User: The target is a DUF403 domain-containing protein from Sulfolobaceae.

Target sequence: MIKSTAYKVYWTGRYLERIENIARFGVYLANNGISIQEMNNILGVKDAFLYISNEFQLLREDIRGFGDEAVMNALSSLETTIYAKRDNLSKYFADILNTIIYLENMVEENLKPQFVSIMPKKQEEIGSQEKIKKS

Starting minibinder sequence: MTRAQRYAHSFLFFLLLLTRNGYSPEEVKDLFKEFVKDDPDISPKDIEEIDELVKEVIEDFEREYRNR

Predicted complex (target, then binder):
């Protein structure tokens, strides 16, 4: 079971990097007046919008296997930016970049070792699992 | 973004998950390299860089997380 989750986490990181990379170059190219057609050639993709949406769908499938509420909310925000209007390419790619960086941070927080406060009393007695977590 | 940065999230997330489940850093490295071999985006040049990436990220992780 851990290998299945480790596989999903590995590919989550790969899809995040792919989308982030395209968004970073997208901002740069849009700010330099490069058309979407020229962007596709420079980036080596047939359709940057389709590439991003396809990678996002793969990302979403894997993140579901381990994401908490904060991660899933950040994922939903990223989805909104990916399918937003593209009438301003610089804004479009910048919004994706900002939201994917936020999502990356939420994934890291979800995966960090949880330091259980050594409370002889009872964070665990209360059942407030979000305050005290075990590996 | 550098090539190391492109894999840093994958390895960091992988390290965090597996360490939480009791894996040693050496076990994490071996399993990560197994997955990397199956990644269609990985070239032979990328494989050479992964050993350095793994070393750097483990060193950072041990400094920040493991000795709390």
């Amino acid at each position: 079971m851990i290998k299945s989750t480790a596989y999903k986490v590995y590919w989550t990181g790969r899809y995040l990097e792919r989308i982030e990379n395209i968004a970073r170059f997208g901002v740069y190219l849009a700010n330099n007046g490069i058309s979407i057609q020229e962007m596709n050639n420079i980036l080596g993709v047939k359709d940057a919008f389709l590439y991003i949406s396809n990678e996002f769908q793969l990302l979403r499938e894997d993140i579901r296997g381990f994401g908490d509420e904060a991660v899933m909310n950040a994922l939903s925000s990223l989805e909104t930016t990916i399918y937003a209007k593209r009438d301003n390419l610089s804004k479009y790619f910048a919004d994706i970049l900002n939201t994917i960086i936020y999502l990356e941070n939420m994934v890291e927080e979800n995966l960090k070792p949880q330091f259980v406060s050594i409370m002889p009393k009872k964070q665990e007695e209360i059942g407030s699992q979000e305050k005290i977590k075990k590996s | 973004m550098t090539r190391a940065q492109r894999y840093a999230h994958s390895f960091l997330f992988f390290l965090l998950l597996l360490t939480r489940n009791g894996y040693s850093p050496e076990e994490v490295k071996d399993l990560f390299k197994e997955f990397v071999k199956d990644d269609p985006d990985i070239s032979p040049k990328d494989i050479e860089e992964i050993d350095e990436l793994v070393k750097e990220v483990i060193e950072d992780f041990e400094r920040e997380y493991r000795n709390r």

Reply: All structures and binding changes discussed here are computational predictions, not experimental observations.

User: What does the binder mutation D39->F do in the first round?

Reply: It underperforms badly in silico. In the baseline, this loop aspartate hydrogen-bonds to target Y10, rests against Y10 and W11, and forms a salt bridge with R14. The variant has no reliable placement, plausibly because phenylalanine can make neither polar interaction.

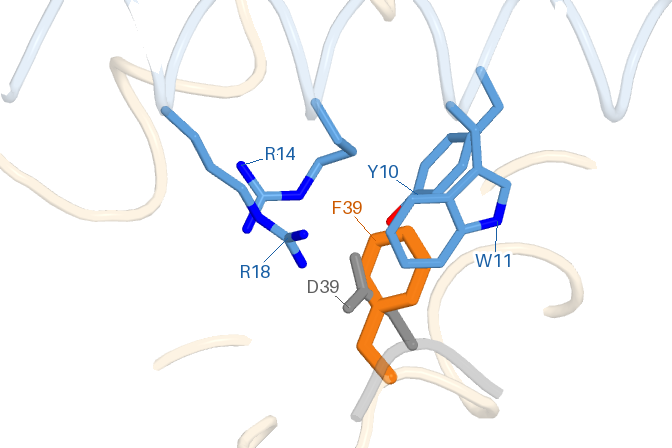
D39->F overlaid on the baseline pose near target Y10, W11 and R14, with the old side chain gray, the new one orange and target residues blue. In every panel, a dashed line is a polar contact in that particular model; the text counts only contacts that most of the models share.

User: What about F14->W + Y65->H?

Reply: The pair comes out far behind in the prediction. Binder F14, in helix 1, sits against target A6 and Y10, while binder Y65, in helix 3, grazes target K112 and P113. Tryptophan may be too bulky, but the new pose is uncertain and neither mutation is tested alone.

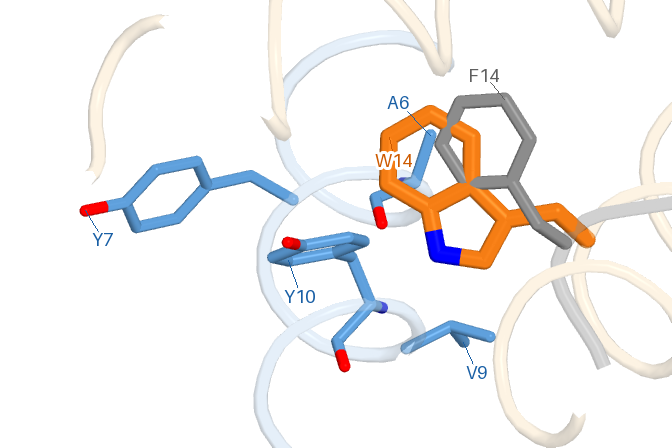
F14->W overlaid on the baseline pose near target A6 and Y10.

User: How does Y23->R fare?

Reply: It is predicted to bind more weakly. This loop tyrosine only brushes target I2, and the variant cannot be placed reliably, so the contacts do not explain the loss.

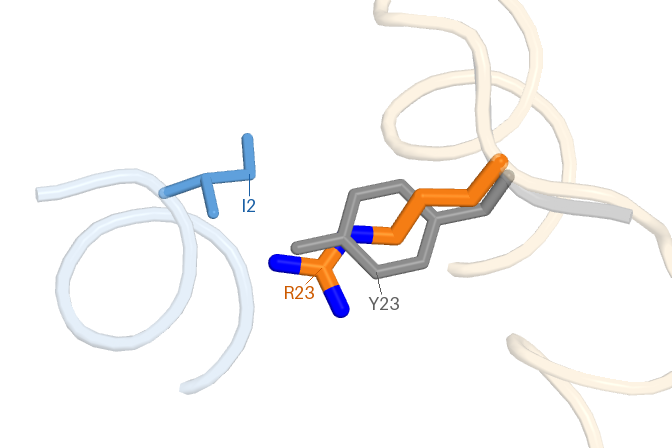
Y23->R overlaid on the baseline pose beside target I2.

User: And D39->V?

Reply: The modelled interaction gets much weaker, with no dependable pose. Valine is far smaller than phenylalanine, which suggests that both suffer from losing the carboxylate that engages target Y10 and R14.

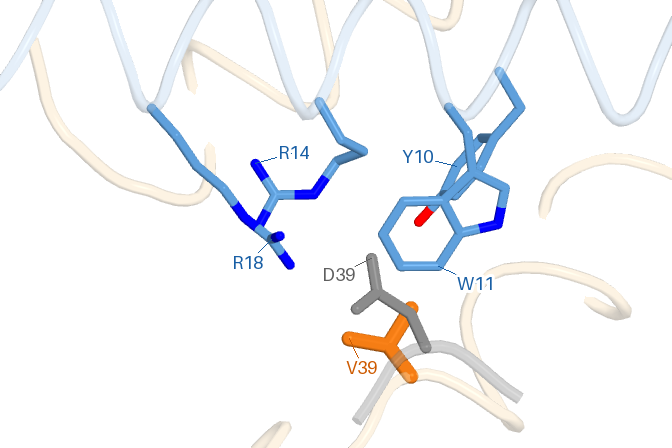
D39->V overlaid on the baseline pose near target Y10, W11 and R14.

User: What happens with F13->R + D39->F?

Reply: This variant is far less likely to bind, by the model, and its placement is unresolved. Binder F13, in helix 1, lies against target V9, V107, E108 and L111, a mostly nonpolar patch that may resist a buried charge. However, D39->F alone could account for the loss.

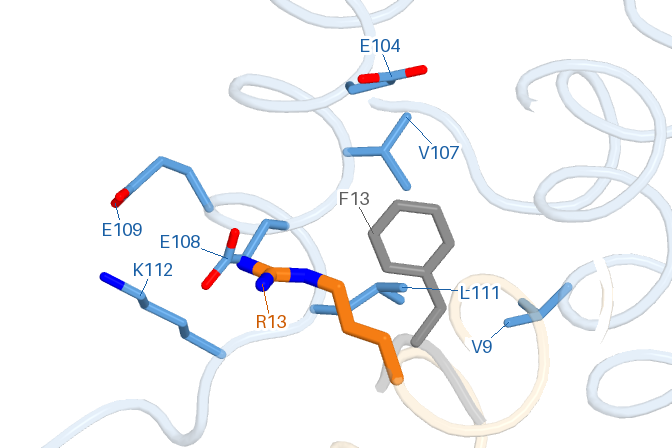
F13->R overlaid on the baseline pose near target V9, V107, E108 and L111.

User: What about F13->L + R20->E + F35->I?

Reply: The combination underperforms in silico. Besides shrinking binder F13, it removes the arginine that hydrogen-bonds to the backbone of target N110, and a helix 2 ring that covers target A6, Y7 and Y10. No trustworthy pose emerges, and the effects cannot be separated.

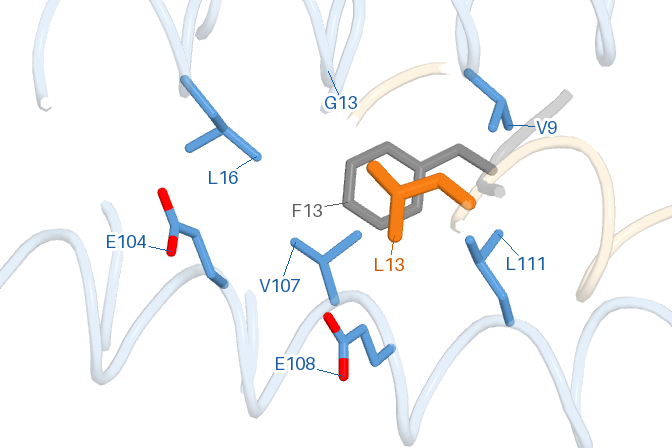
F13->L near target V9, V107, E108 and L111.

User: How does L18->K + R20->A do?

Reply: It is predicted to bind much more weakly. Lysine brings charge to where binder L18 meets the nonpolar target A6, and alanine's side chain cannot hydrogen-bond to target N110. Either helix 1 change could matter, though the new geometry is uncertain.

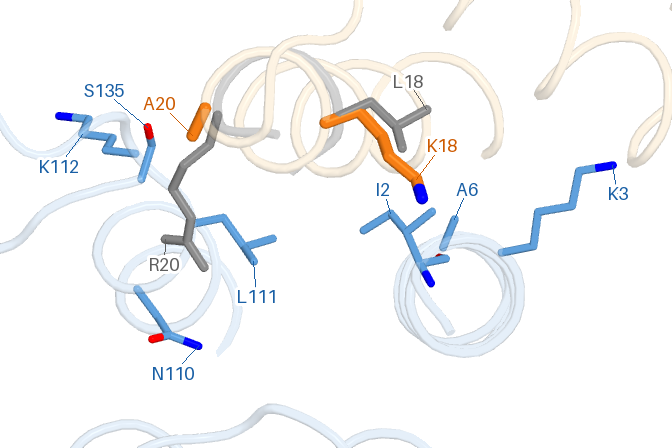
L18->K + R20->A overlaid on the baseline pose near target A6 and N110.

User: And L17->D + L31->W?

Reply: That pair comes out far behind in the prediction, without a settled pose. Binder L17, in helix 1, touches target V9 and L111, while binder L31, in helix 2, meets target K3. Burying aspartate among nonpolar groups is probably costly, although the larger tryptophan may contribute.

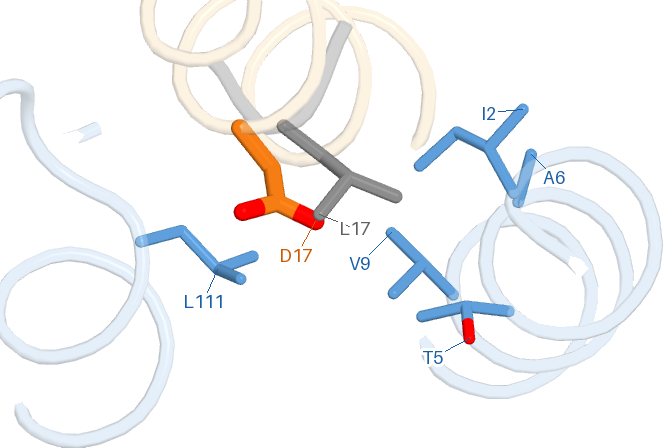
L17->D overlaid on the baseline pose near target V9 and L111.

User: What does F13->W do?

Reply: Predicted binding is about the same, so the starting design remains the baseline. Tryptophan keeps target V107, E108 and L111 and trades V9 for L16 and E104. The site seems to accept a larger ring without rewarding it.

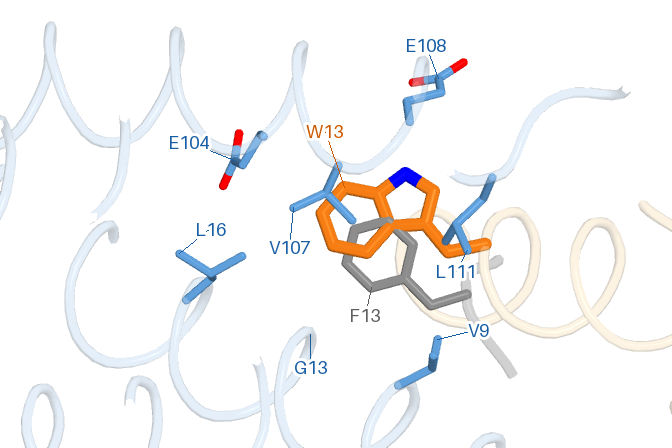
F13->W among target L16, E104, V107, E108 and L111.

User: How about Y23->H?

Reply: The modelled interaction gets weaker, and the pose is unreliable. Tyrosine is thus preferred over both histidine and arginine, though its marginal contact with target I2 does not show why.

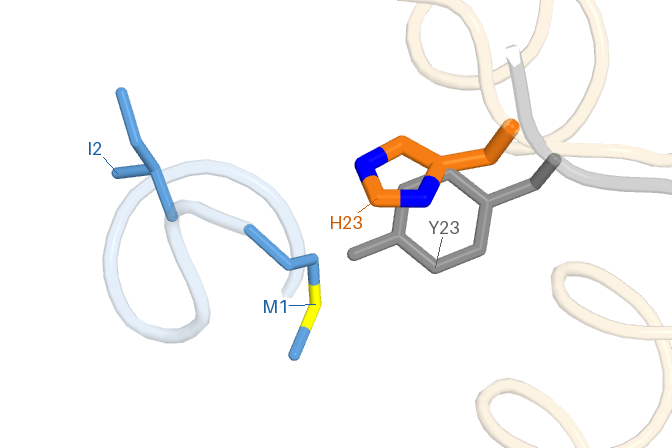
Y23->H beside target M1 and I2.

User: And R6->L?

Reply: It comes out about level in the prediction and is not kept. This helix 1 arginine only skims target R14, E17 and N21, and leucine still skims the latter two, so little seems to be at stake.

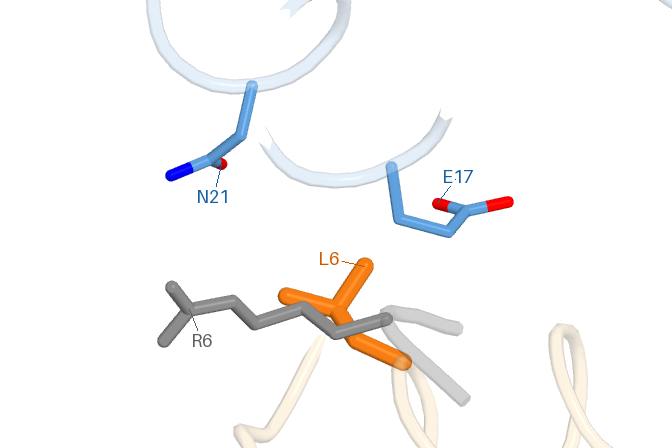
R6->L near target E17 and N21.

User: What happens with L16->Y + L17->F?

Reply: The pair outperforms the baseline by a wide margin in silico and replaces it. Binder Y16 keeps target L111, K112 and P113 and adds E108. Binder F17 keeps target V9 and L111 and also reaches I2, T5 and A6. In helix 3, binder F61 and Y65 gain contacts with target P113 and F115, respectively. The larger rings probably fill the interface more completely, but this round cannot divide the credit.

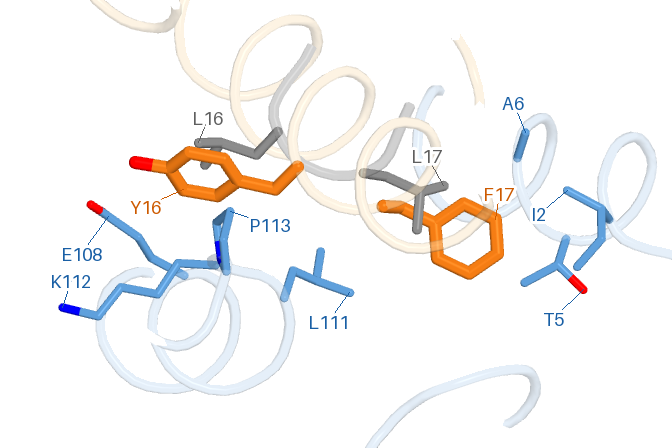
L16->Y + L17->F against target I2, T5, A6, E108, L111, K112 and P113.

User: What does the reversal Y16->L do?

Reply: It is predicted to bind more weakly, so tyrosine stays. Leucine holds target E108, L111 and K112 but loses P113. Binder R6 also loses its packing and salt bridge with target E17, although binder F13 gains target E104. This isolates a contribution from the tyrosine, perhaps through its longer reach along the target loop.

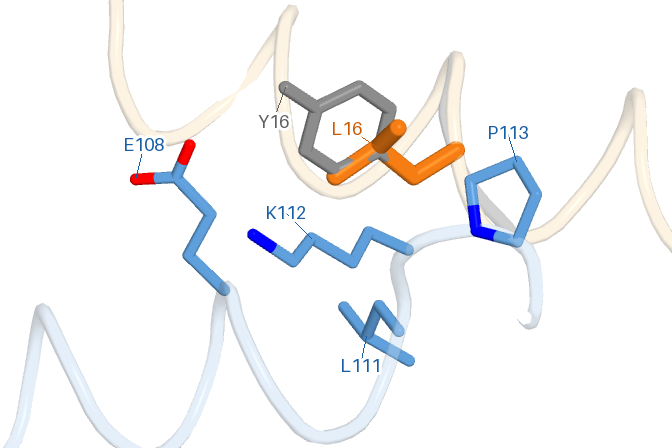
Y16->L beside target E108, L111, K112 and P113.

User: How does Y7->Q + F14->Y + D39->E fare?

Reply: It is far less likely to bind, by the model. The pose shifts, and binder Q7 touches target R14 without the former hydrogen bond, while binder Y14 still meets target A6 and Y10. Binder E39 keeps target W11 but loses the bonds to Y10 and R14. Binder S10 trades its hydrogen bond to target Y10 for packing, and binder F35 and V36 lose target A6 and Y10, respectively. Aspartate's length may matter alongside its charge, but no single mutation can be blamed.

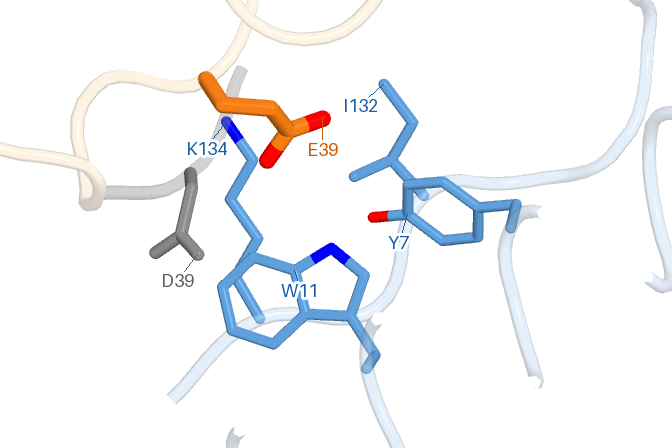
D39->E near target Y7 and W11, with the old binder overlaid on the new pose.

User: What about Y7->M?

Reply: It comes out ahead in the prediction and becomes the baseline. This helix 1 position gives up its hydrogen bond to target R14 but now lies against both Y10 and R14, so flexible nonpolar packing may be worth more here. Binder R6 and F13 gain target N21 and E104, respectively, while binder R3 ends up near the similarly charged target R14.

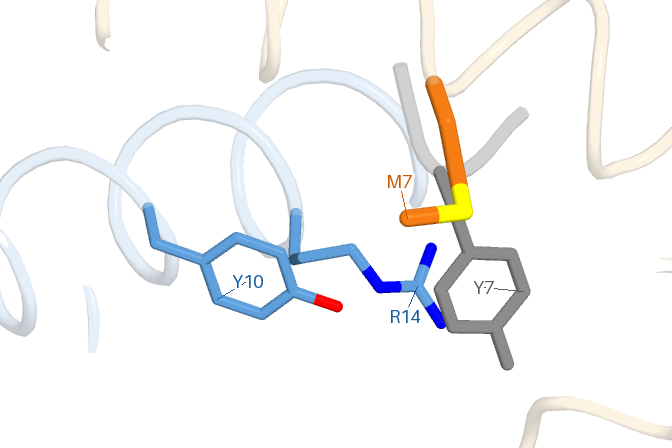
Y7->M beside target Y10 and R14.

User: And R3->F + S10->V + Y65->F?

Reply: The modelled interaction gets stronger, and all three are carried forward. Binder F3 rests against target R14, replacing the like-charge pairing. Binder V10 loses serine's hydrogen bond to the backbone of target Y10, but its packing spreads from G13 to Y10, R14 and E17. Binder F65 adds target K112 to P113. Elsewhere, binder R6 gains a hydrogen bond to target N21, and binder D41 loses its salt bridge with target R14. Less repulsion and fuller packing are plausible causes, though no mutation is isolated.

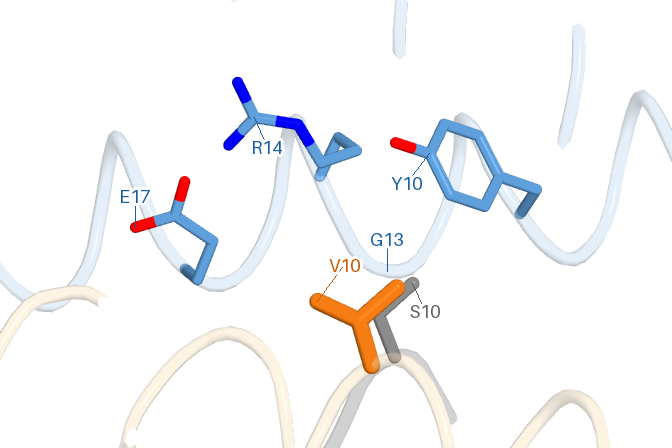
S10->V among target Y10, G13, R14 and E17.

User: What does H9->K do?

Reply: It performs about equally in silico, so the baseline stands. Lysine turns a glancing helix 1 contact with target E104 into a salt bridge, whose benefit may be offset by the cost of shedding water.

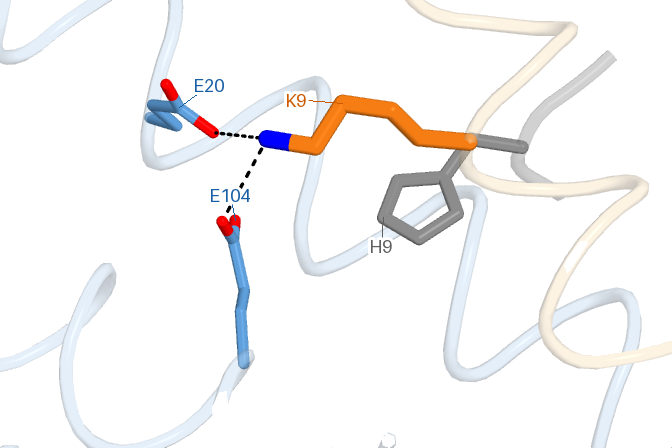
H9->K near target E20 and E104.

User: How about F13->L + S24->T?

Reply: Predicted binding is essentially unchanged, and neither is kept. Leucine retains target V107, E108 and L111 but loses E104. Binder H9 may compensate by touching target E104 and E108 and hydrogen-bonding to the latter. Binder loop position 24 makes no lasting target contact either way.

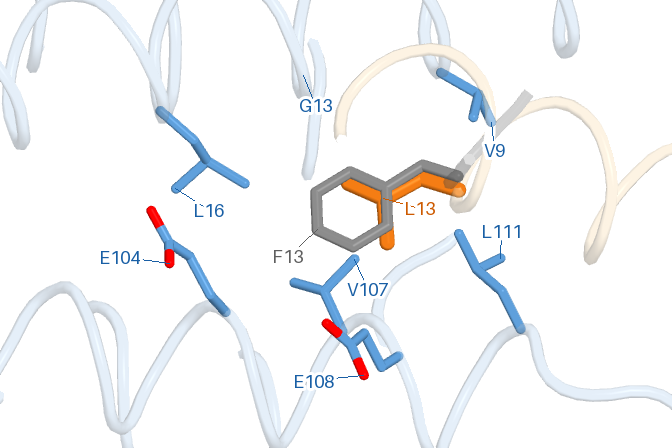
F13->L near target E104, V107, E108 and L111.

User: Which design is best overall?

Reply: The one carrying R3->F + Y7->M + S10->V + L16->Y + L17->F + Y65->F, which is predicted to bind far more tightly than the start and has a confidently modelled interface.

Its sequence: MTFAQRMAHVFLFFLYFLTRNGYSPEEVKDLFKEFVKDDPDISPKDIEEIDELVKEVIEDFEREFRNR

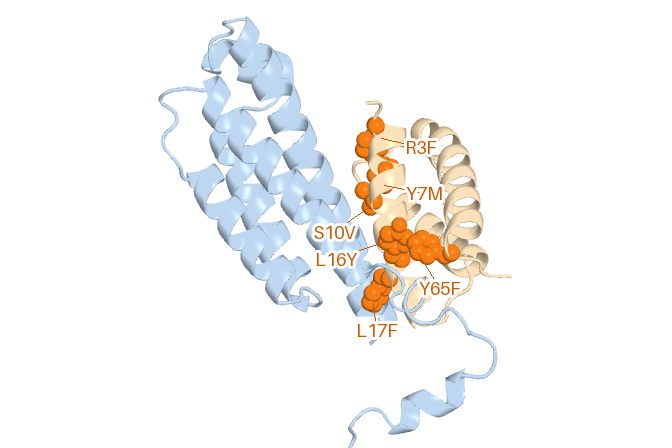
The whole final complex, with the target pale blue, the binder pale orange and side chains that differ from the start as orange spheres.

User: What does this target want from a binder?

Reply: The predictions favor a broad, largely nonpolar face on helix 1. Binder F3, M7 and V10 gather around target R14, while aromatic Y16 and F17 span from the target's first helix to its L111 and the following loop. Binder position 13 accepts phenylalanine or tryptophan, and leucine in at least one setting. Binder F14, F32, F35 and V36 surround target Y10, and binder F61 and F65 cover target P113.

Among polar groups, the predictions most clearly favor binder D39, a short acid linking target Y10 and R14. They also favor keeping binder Y23 and, less certainly, R20. They argue against nonpolar replacements for D39 and, from combined mutations only, against charges at binder positions 17 and 18 or a positive charge beside target R14. An extra salt bridge to target E104 brings no predicted gain.